Researcher: The target is a cupin domain-containing protein from Pseudomonadota: MPIHTLHFAPAACAPNHPRWPVILYLGAIPADEDAARAFETRFAAHGWQGGWRGEVYPYVHYHAHAHEVLGVARGRARLRLGAEAGRTVEVGPGDGILLPAGTAHQCLSATADFEVVAAYPPGQSPDLQTAPATEAQRRAIADLPAPPTDPLLGTGGAVAAHWAGHPPVSAGSGKLATLSRERLS

The starting nanobody, numbered sequentially along its chain, is: QVQLQESGGGLVQAGDSLRLSCAASGRTSSIKSVGWFRQAPGKEREFVAGINLIDGYTHYADFVKGRFTISRDNVKNTVYLQMNSLKPEDTAVYYCAASKRQPAYFRPSSLDYWGQGTQVTVSS

Co-folded model of the target and the binder:
């Protein structure tokens, strides 16, 4: 399973995370299964809670008090991650997207059947933010601890590898452009 | 199983206010969103207002802006539609609907449970 990381600098309309990348899990769940139930089962097995099925909002938003995982259960979408400082990615069935707190996200376009499964670490609930972060919100984002488990890989996994490592200075990436052109189906 | 019961409809004059209620019973913890829809005679059912229960975000159809407010009472498992400055074109049967999903757009096809509707009639 290919795993990609995307680091975003702060944007004017959203803070993004100061240290931790977005993690993309390409084809985490086989597309020919009941992927929604498979994501729900996988997230719950790793202690991620508060789940729902739904869509990604078409406007820029972020959560200051929760990390969020999305599993693509059906359809395809172009998602803007990281706002002005970020990248557009194409996602399809079976893909996982792990968003650290503060990360801007927005659906630019989607097929009519597009559906995600969402979940959050224990004790975290998503606050809906659509305005630039206050200083208090930036501190809350920076101070929110890494979850004890990766929502897809469990103990260790990509969270342990990338949310415990060095926070890079922001960078544009040719990898991101290549990734957004490679669609799994 | 979830049941939805609308109340608060009636006959009013243009400019008046009404508050509609949608009480949910059964397995209400499975509900992630609630929407109000309306259907006038000979017209398609159309979205009015919705609320996503996870993040509390509210959504309004363009024709509603500034006049209607959706809100919730989690203790009573009830969602409200406050309708102010009512116009004759607001005359319709108003339906409460709920979903196990948190949609970006409230479409009738995406709702899992429907109430039986309550009549709102606004006379000129």
């Amino acid at each position: 399973m290919p795993i990609h990381t995307l680091h975003f600098a702060p944007a004017a309309c959203a803070p993004n995370h100061p240290r931790w990348p977005v993690i993309l899990y390409l084809g985490a769940i086989p597309a020919d299964e009941d992927a929604a139930r498979a994501f729900e089962t996988r997230f719950a097995a790793h202690g991620w809670q508060g789940g729902w099925r739904g869509e990604v909002y078409p406007y820029v938003h972020y959560h200051a008090h929760a990390h969020e995982v999305l599993g693509v259960a059906r359809g395809r979408a172009r998602l803007r991650l990281g706002a002005e400082a970020g990248r557009t990615v194409e996602v399809g069935p079976g893909d996982g997207i792990l968003l650290p707190a503060g990360t801007a996200h927005q659906c630019l376009s989607a097929t009519a059947d597009f559906e995600v499964v969402a979940a959050y670490p224990p004790g975290q609930s998503p606050d809906l933010q659509t305005a630039p972060a206050t200083e208090a919100q930036r501190r809350a984002i920076a101070d929110l601890p890494a979850p004890p488990t990766d929502p897809l890989l469990g103990t260790g996994g990509a969270v342990a590898a990338h949310w415990a490592g060095h926070p890079p200075v922001s960078a544009g990436s040719g990898k991101l452009a290549t990734l957004s052109r490679e669609r799994l189906s | 199983q979830v049941q939805l019961q609308e109340s608060g409809g009636g006959l009013v004059q243009a400019g008046d206010s009404l508050r509609l209620s949608c009480a949910a019973s059964g397995r209400t913890s499975s509900i992630k969103s609630v929407g109000w829809f309306r259907q006038a005679p000979g017209k398609e059912r159309e979205f009015v207002a919705g609320i996503n229960l996870i993040d509390g975000y509210t959504h309004y159809a363009d024709f509603v802006k500034g006049r209607f407010t959706i809100s919730r009472d989690n203790v009573k498992n009830t969602v409200y539609l406050q309708m102010n400055s009512l116009k004759p074109e607001d005359t319709a049967v108003y339906y409460c609907a709920a979903s196990k999903r948190q949609p970006a757009y409230f479409r009738p096809s995406s709702l899992d449970y429907w109430g039986q509707g309550t009549q709102v009639t606004v006379s000129s």

Modeller: All structures and binding outcomes here are computer predictions, not measurements.

Researcher: Indicate whether K32V+I54Y raises, lowers or preserves predicted binding.

Modeller: It lowers it sharply. Binder Lys32 in CDR1 and Ile54 in CDR2 both rest against target Trp52, and Ile54 also meets Pro126. With the replacements, no reliable complex emerges. Valine may be too short or tyrosine too bulky, but this step cannot separate them.

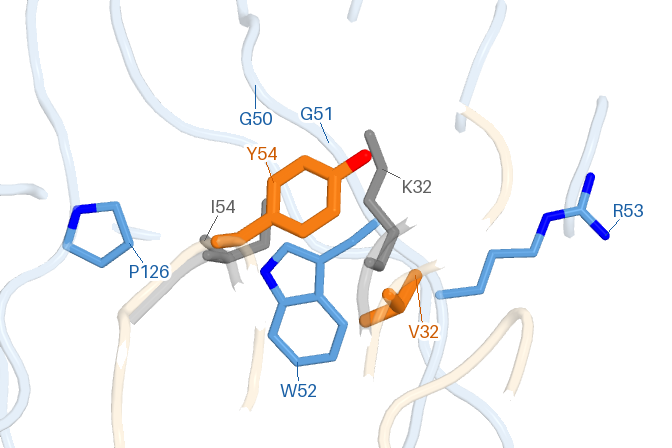
K32V+I54Y near target Trp52 and Pro126, with old side chains gray, new ones orange and target residues blue. In every panel, a dashed line is a polar contact in that particular model; the text counts only contacts that most of the models share.

Researcher: Predicted gain, loss or no change from Y105G?

Modeller: A large loss. Binder Tyr105 in CDR3 lies against target Pro58, a favorable pairing of rings. Glycine removes that surface and probably loosens the loop, and the binder's placement becomes uncertain.

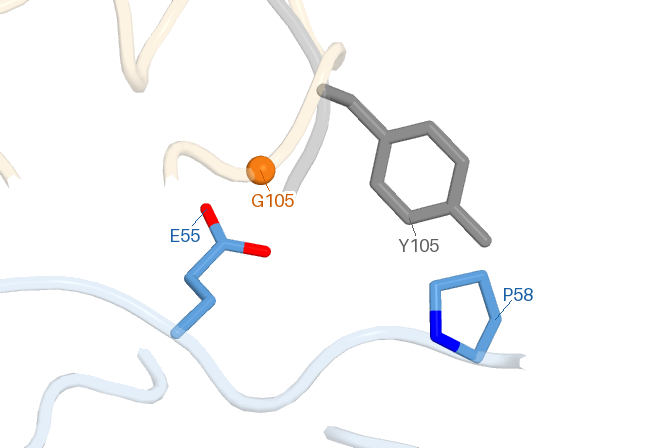
Y105G beside target Glu55 and Pro58.

Researcher: What happens to modelled binding if we go with A104R?

Modeller: It gets much weaker. Binder Ala104 fits against target Glu55 and Tyr57, with a backbone hydrogen bond to Glu55. Arginine gives no dependable binding arrangement despite the nearby negative charge, which suggests there is room only for something small.

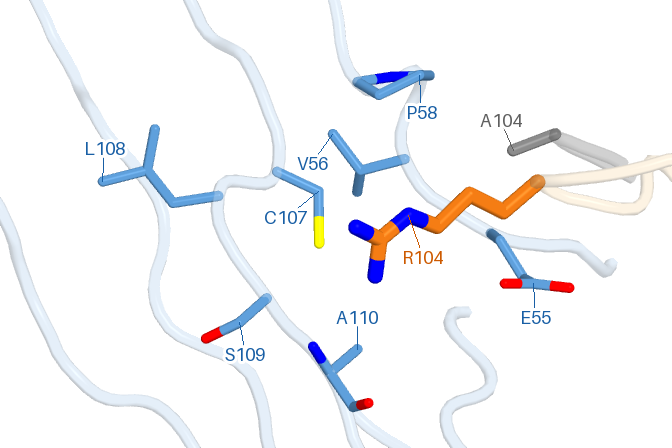
A104R near target Glu55, Val56 and Pro58.

Researcher: Tell me plainly whether Q102H+P108V is expected to help or harm binding.

Modeller: It helps, and becomes the best design so far. Binder Gln102 in CDR3 leans on target Trp52 and makes backbone-to-backbone hydrogen bonds with Arg53 and Glu55. Histidine keeps these and adds packing and a hydrogen bond with target Tyr57. That is the likely source of the gain, though binder position 108, which has no lasting target contact as either residue, could affect loop shape.

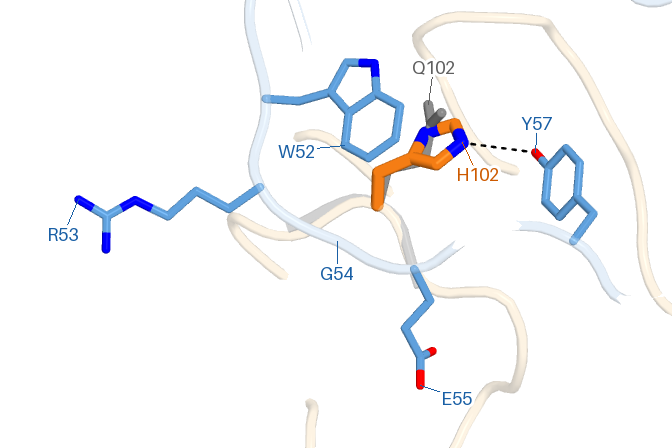
Q102H among target Trp52, Arg53, Glu55 and Tyr57.

Researcher: Does K32Q+P103A raise, lower or preserve predicted binding?

Modeller: It lowers it. Where binder Lys32 packs on target Trp52, glutamine only grazes Gly51 and Trp52. Binder position 103 in CDR3 skims target Glu55 and Tyr57 either way, and binder Tyr105 gains a backbone hydrogen bond to Glu55. Losing lysine's long carbon chain against the tryptophan may outweigh that, but neither replacement is isolated.

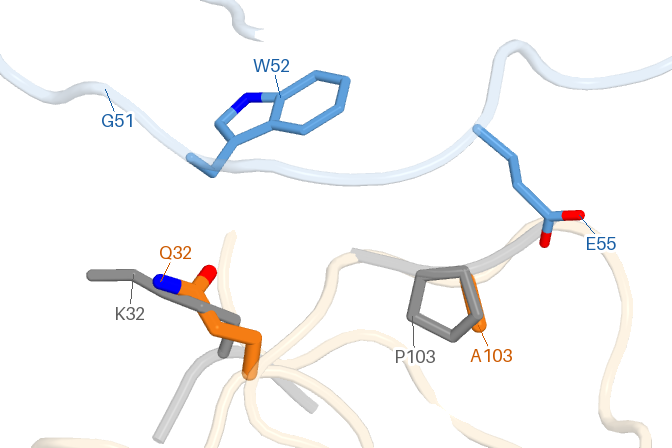
K32Q+P103A near target Gly51, Trp52 and Glu55.

Researcher: Is I54Y+Y57F a predicted gain, loss or no change?

Modeller: A large loss, with no credible complex. Beforehand, binder Ile54 contacts target Trp52 and Pro126, while binder Tyr57 in CDR2 lies on target Tyr57, Tyr59 and Leu128. Phenylalanine removes only a hydroxyl, and I54Y also appears in the first step, so crowding at 54 is the main suspect, though unproven.

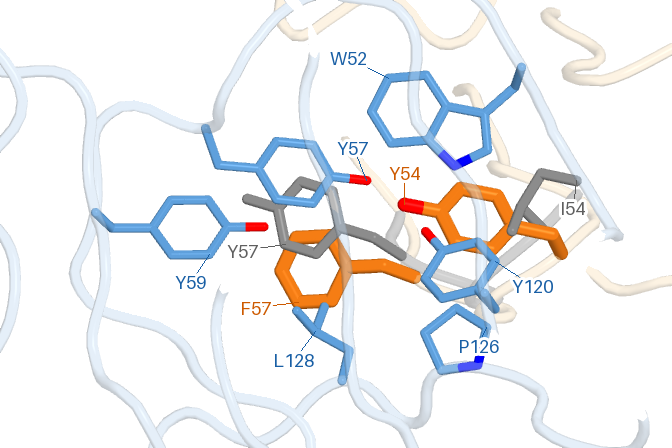
I54Y+Y57F near target Trp52, Tyr57, Tyr59, Pro126 and Leu128.

Researcher: What happens to predicted binding with H102W?

Modeller: It gets far weaker, and the binder finds no convincing position. Its His102 sits against target Trp52 and Tyr57 while the backbone pairs with Arg53 and Glu55. Tryptophan's double ring is probably too large to allow that close approach.

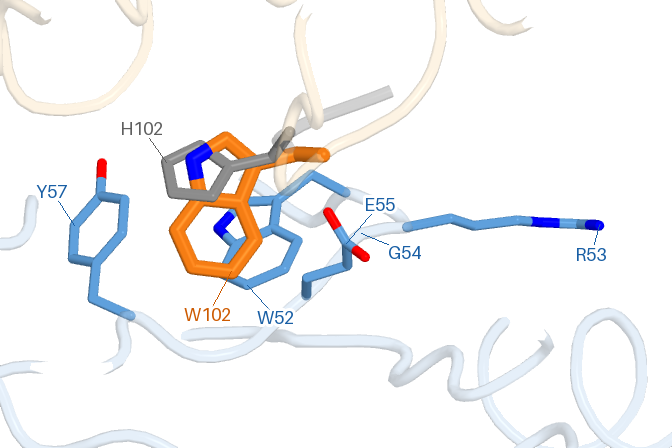
H102W laid onto the earlier design's pose, with target Trp52, Arg53, Glu55 and Tyr57.

Researcher: Plainly, is R101N+Y105L expected to help or harm binding?

Modeller: It harms it badly, leaving no trustworthy complex. Binder Arg101 in CDR3 forms a salt bridge with target Glu115, although it also lies near the positive Arg53. Asparagine cannot make that bridge, and leucine removes the ring that binder Tyr105 sets against target Pro58. Either could be responsible.

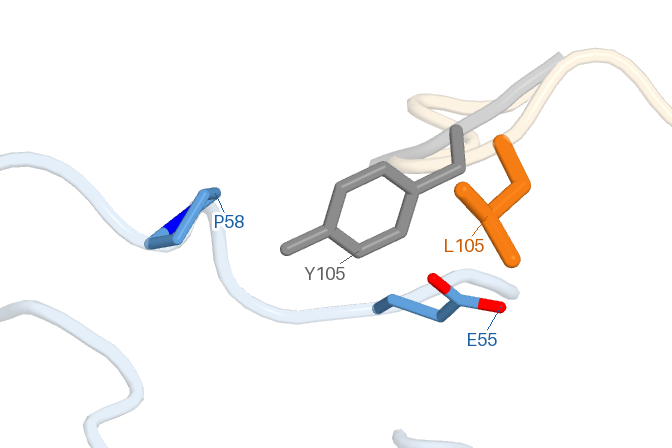
Y105L beside target Glu55 and Pro58.

Researcher: Indicate whether R101H alone raises, lowers or preserves modelled binding.

Modeller: It lowers it sharply, again with no reliable placement. Histidine, like asparagine, is shorter than arginine and mostly uncharged. The salt bridge to target Glu115 appears to matter more than any relief from repulsion by Arg53.

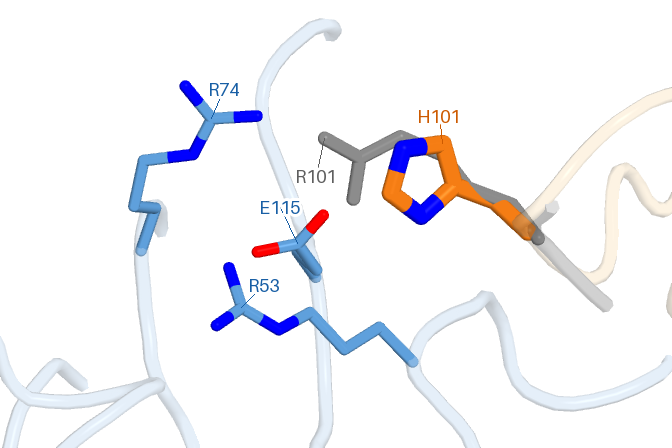
R101H laid onto the earlier design's pose, with target Arg53, Arg74 and Glu115.

Researcher: Predicted gain, loss or no change from P103L?

Modeller: A gain, making this the best design so far. Like proline, the binder's leucine only brushes target Glu55 and Tyr57. However, binder Tyr105 gains a backbone hydrogen bond to Glu55, and binder Arg101 is no longer close to target Arg53. The same bond appears in the step containing P103A, so removing the rigid proline may let the loop settle.

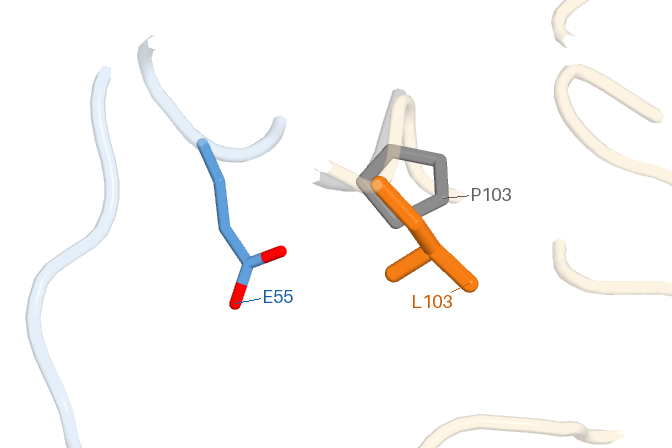
P103L beside target Glu55.

Researcher: What happens to predicted binding if we go with Y57G?

Modeller: It improves, and we carry this forward too. Binder Tyr57 covers target Tyr57, Tyr59 and Leu128, whereas glycine hardly reaches Tyr57 and Leu128. Binder His102 also stops packing on target Tyr57. In exchange, binder Asp55 settles against target Pro126 and binder His59 against target Tyr59. Removing the bulk seems to let its CDR2 neighbors fit better.

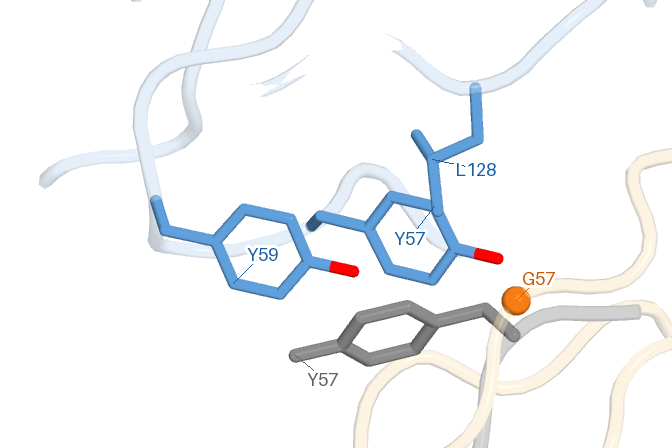
Y57G near target Tyr57, Tyr59 and Leu128.

Researcher: Tell me plainly whether G57R+Y105T helps or harms predicted binding.

Modeller: It harms it. The binder's new Arg57 packs on target Tyr57, Tyr59 and Leu128 and hydrogen-bonds to Tyr59, and binder His102 regains its packing on target Tyr57. But binder Asp55 and His59 lose their recent gains. Binder Thr105 keeps the backbone bond to target Glu55 but loses Pro58, and binder Arg107 loses its salt bridge to Glu55. The losses apparently dominate, though the blame cannot be divided.

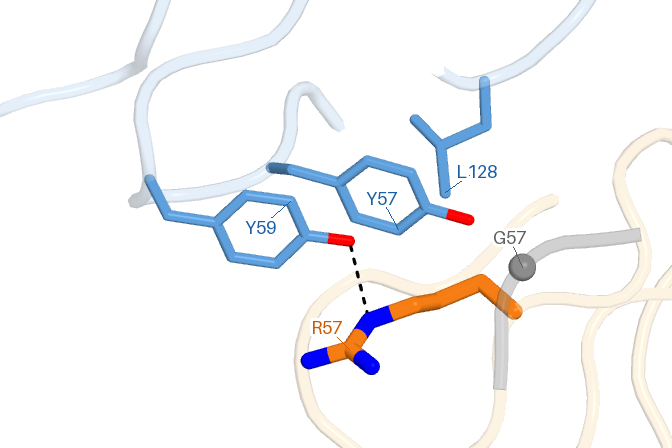
G57R near target Tyr57, Tyr59 and Leu128.

Researcher: Does H102Y raise, lower or preserve expected binding?

Modeller: It lowers it. Tyrosine keeps all of histidine's contacts and adds packing on target Tyr57, yet binder His59 comes away from target Tyr59. The larger ring may nudge the binder out of its best fit.

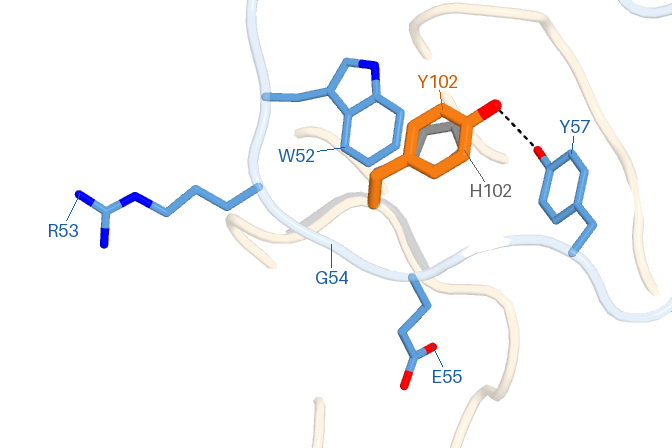
H102Y among target Trp52, Arg53, Glu55 and Tyr57.

Researcher: Predicted gain, loss or no change from H102I?

Modeller: A loss. Isoleucine keeps the packing on target Trp52 and the backbone pairing, but cannot supply histidine's hydrogen bond to target Tyr57. New packing by binder Asn52 on that tyrosine does not appear to compensate. This position seems to need both modest size and a polar group.

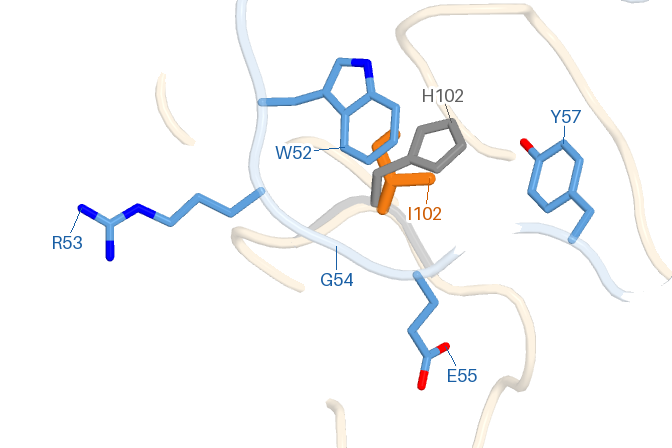
H102I among target Trp52, Arg53, Glu55 and Tyr57.

Researcher: What happens to modelled binding with K100Y?

Modeller: Nothing really; it is roughly unchanged, so we keep the lysine. Binder position 100 in CDR3 only skirts target Arg53 with either side chain, which probably explains the indifference.

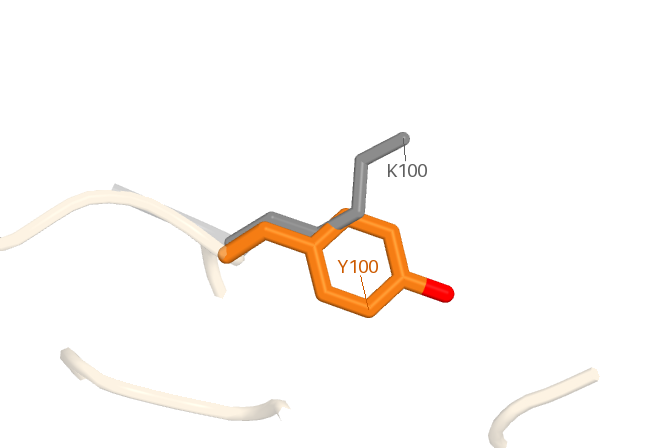
K100Y, with no target residue close enough to be drawn.

Researcher: Which design is best overall?

Modeller: The one carrying Y57G+Q102H+P103L+P108V, which has a confidently modelled interface and is predicted to bind far better than the start: QVQLQESGGGLVQAGDSLRLSCAASGRTSSIKSVGWFRQAPGKEREFVAGINLIDGGTHYADFVKGRFTISRDNVKNTVYLQMNSLKPEDTAVYYCAASKRHLAYFRVSSLDYWGQGTQVTVSS

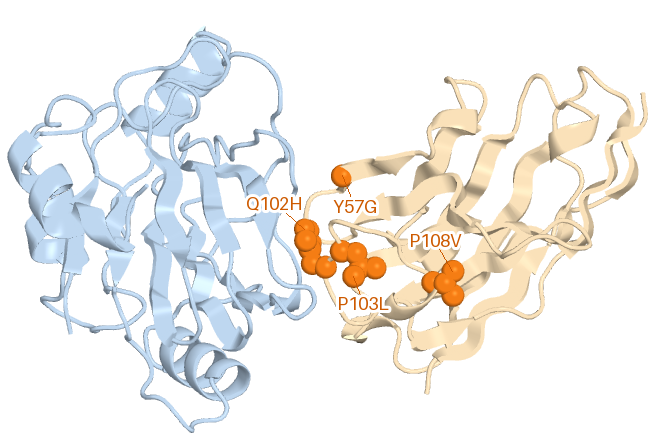
The whole final complex, with the target pale blue, the binder pale orange and side chains that differ from the start as orange spheres.

Researcher: What does this target want from a binder?

Modeller: The predictions favor a CDR3 whose backbone bonds to target Arg53 and Glu55. On that loop, they favor a compact, polar histidine at 102 between target Trp52 and Tyr57, a small alanine at 104, and a tyrosine ring at 105 against target Pro58. Arginines at binder 101 and 107 answer the negative charges of target Glu115 and Glu55, and leucine suits 103 better than proline.

Outside CDR3, binder Lys32 and Ile54 supply nonpolar contact with target Trp52, while binder Asn52 and Asp55 hydrogen-bond to target Tyr57. Glycine at binder 57 seems to give Asp55 and His59 room to pack. The predictions argue against bulk at binder 57, 102, 104 and probably 54, and against giving up the charge at 101 or the ring at 105.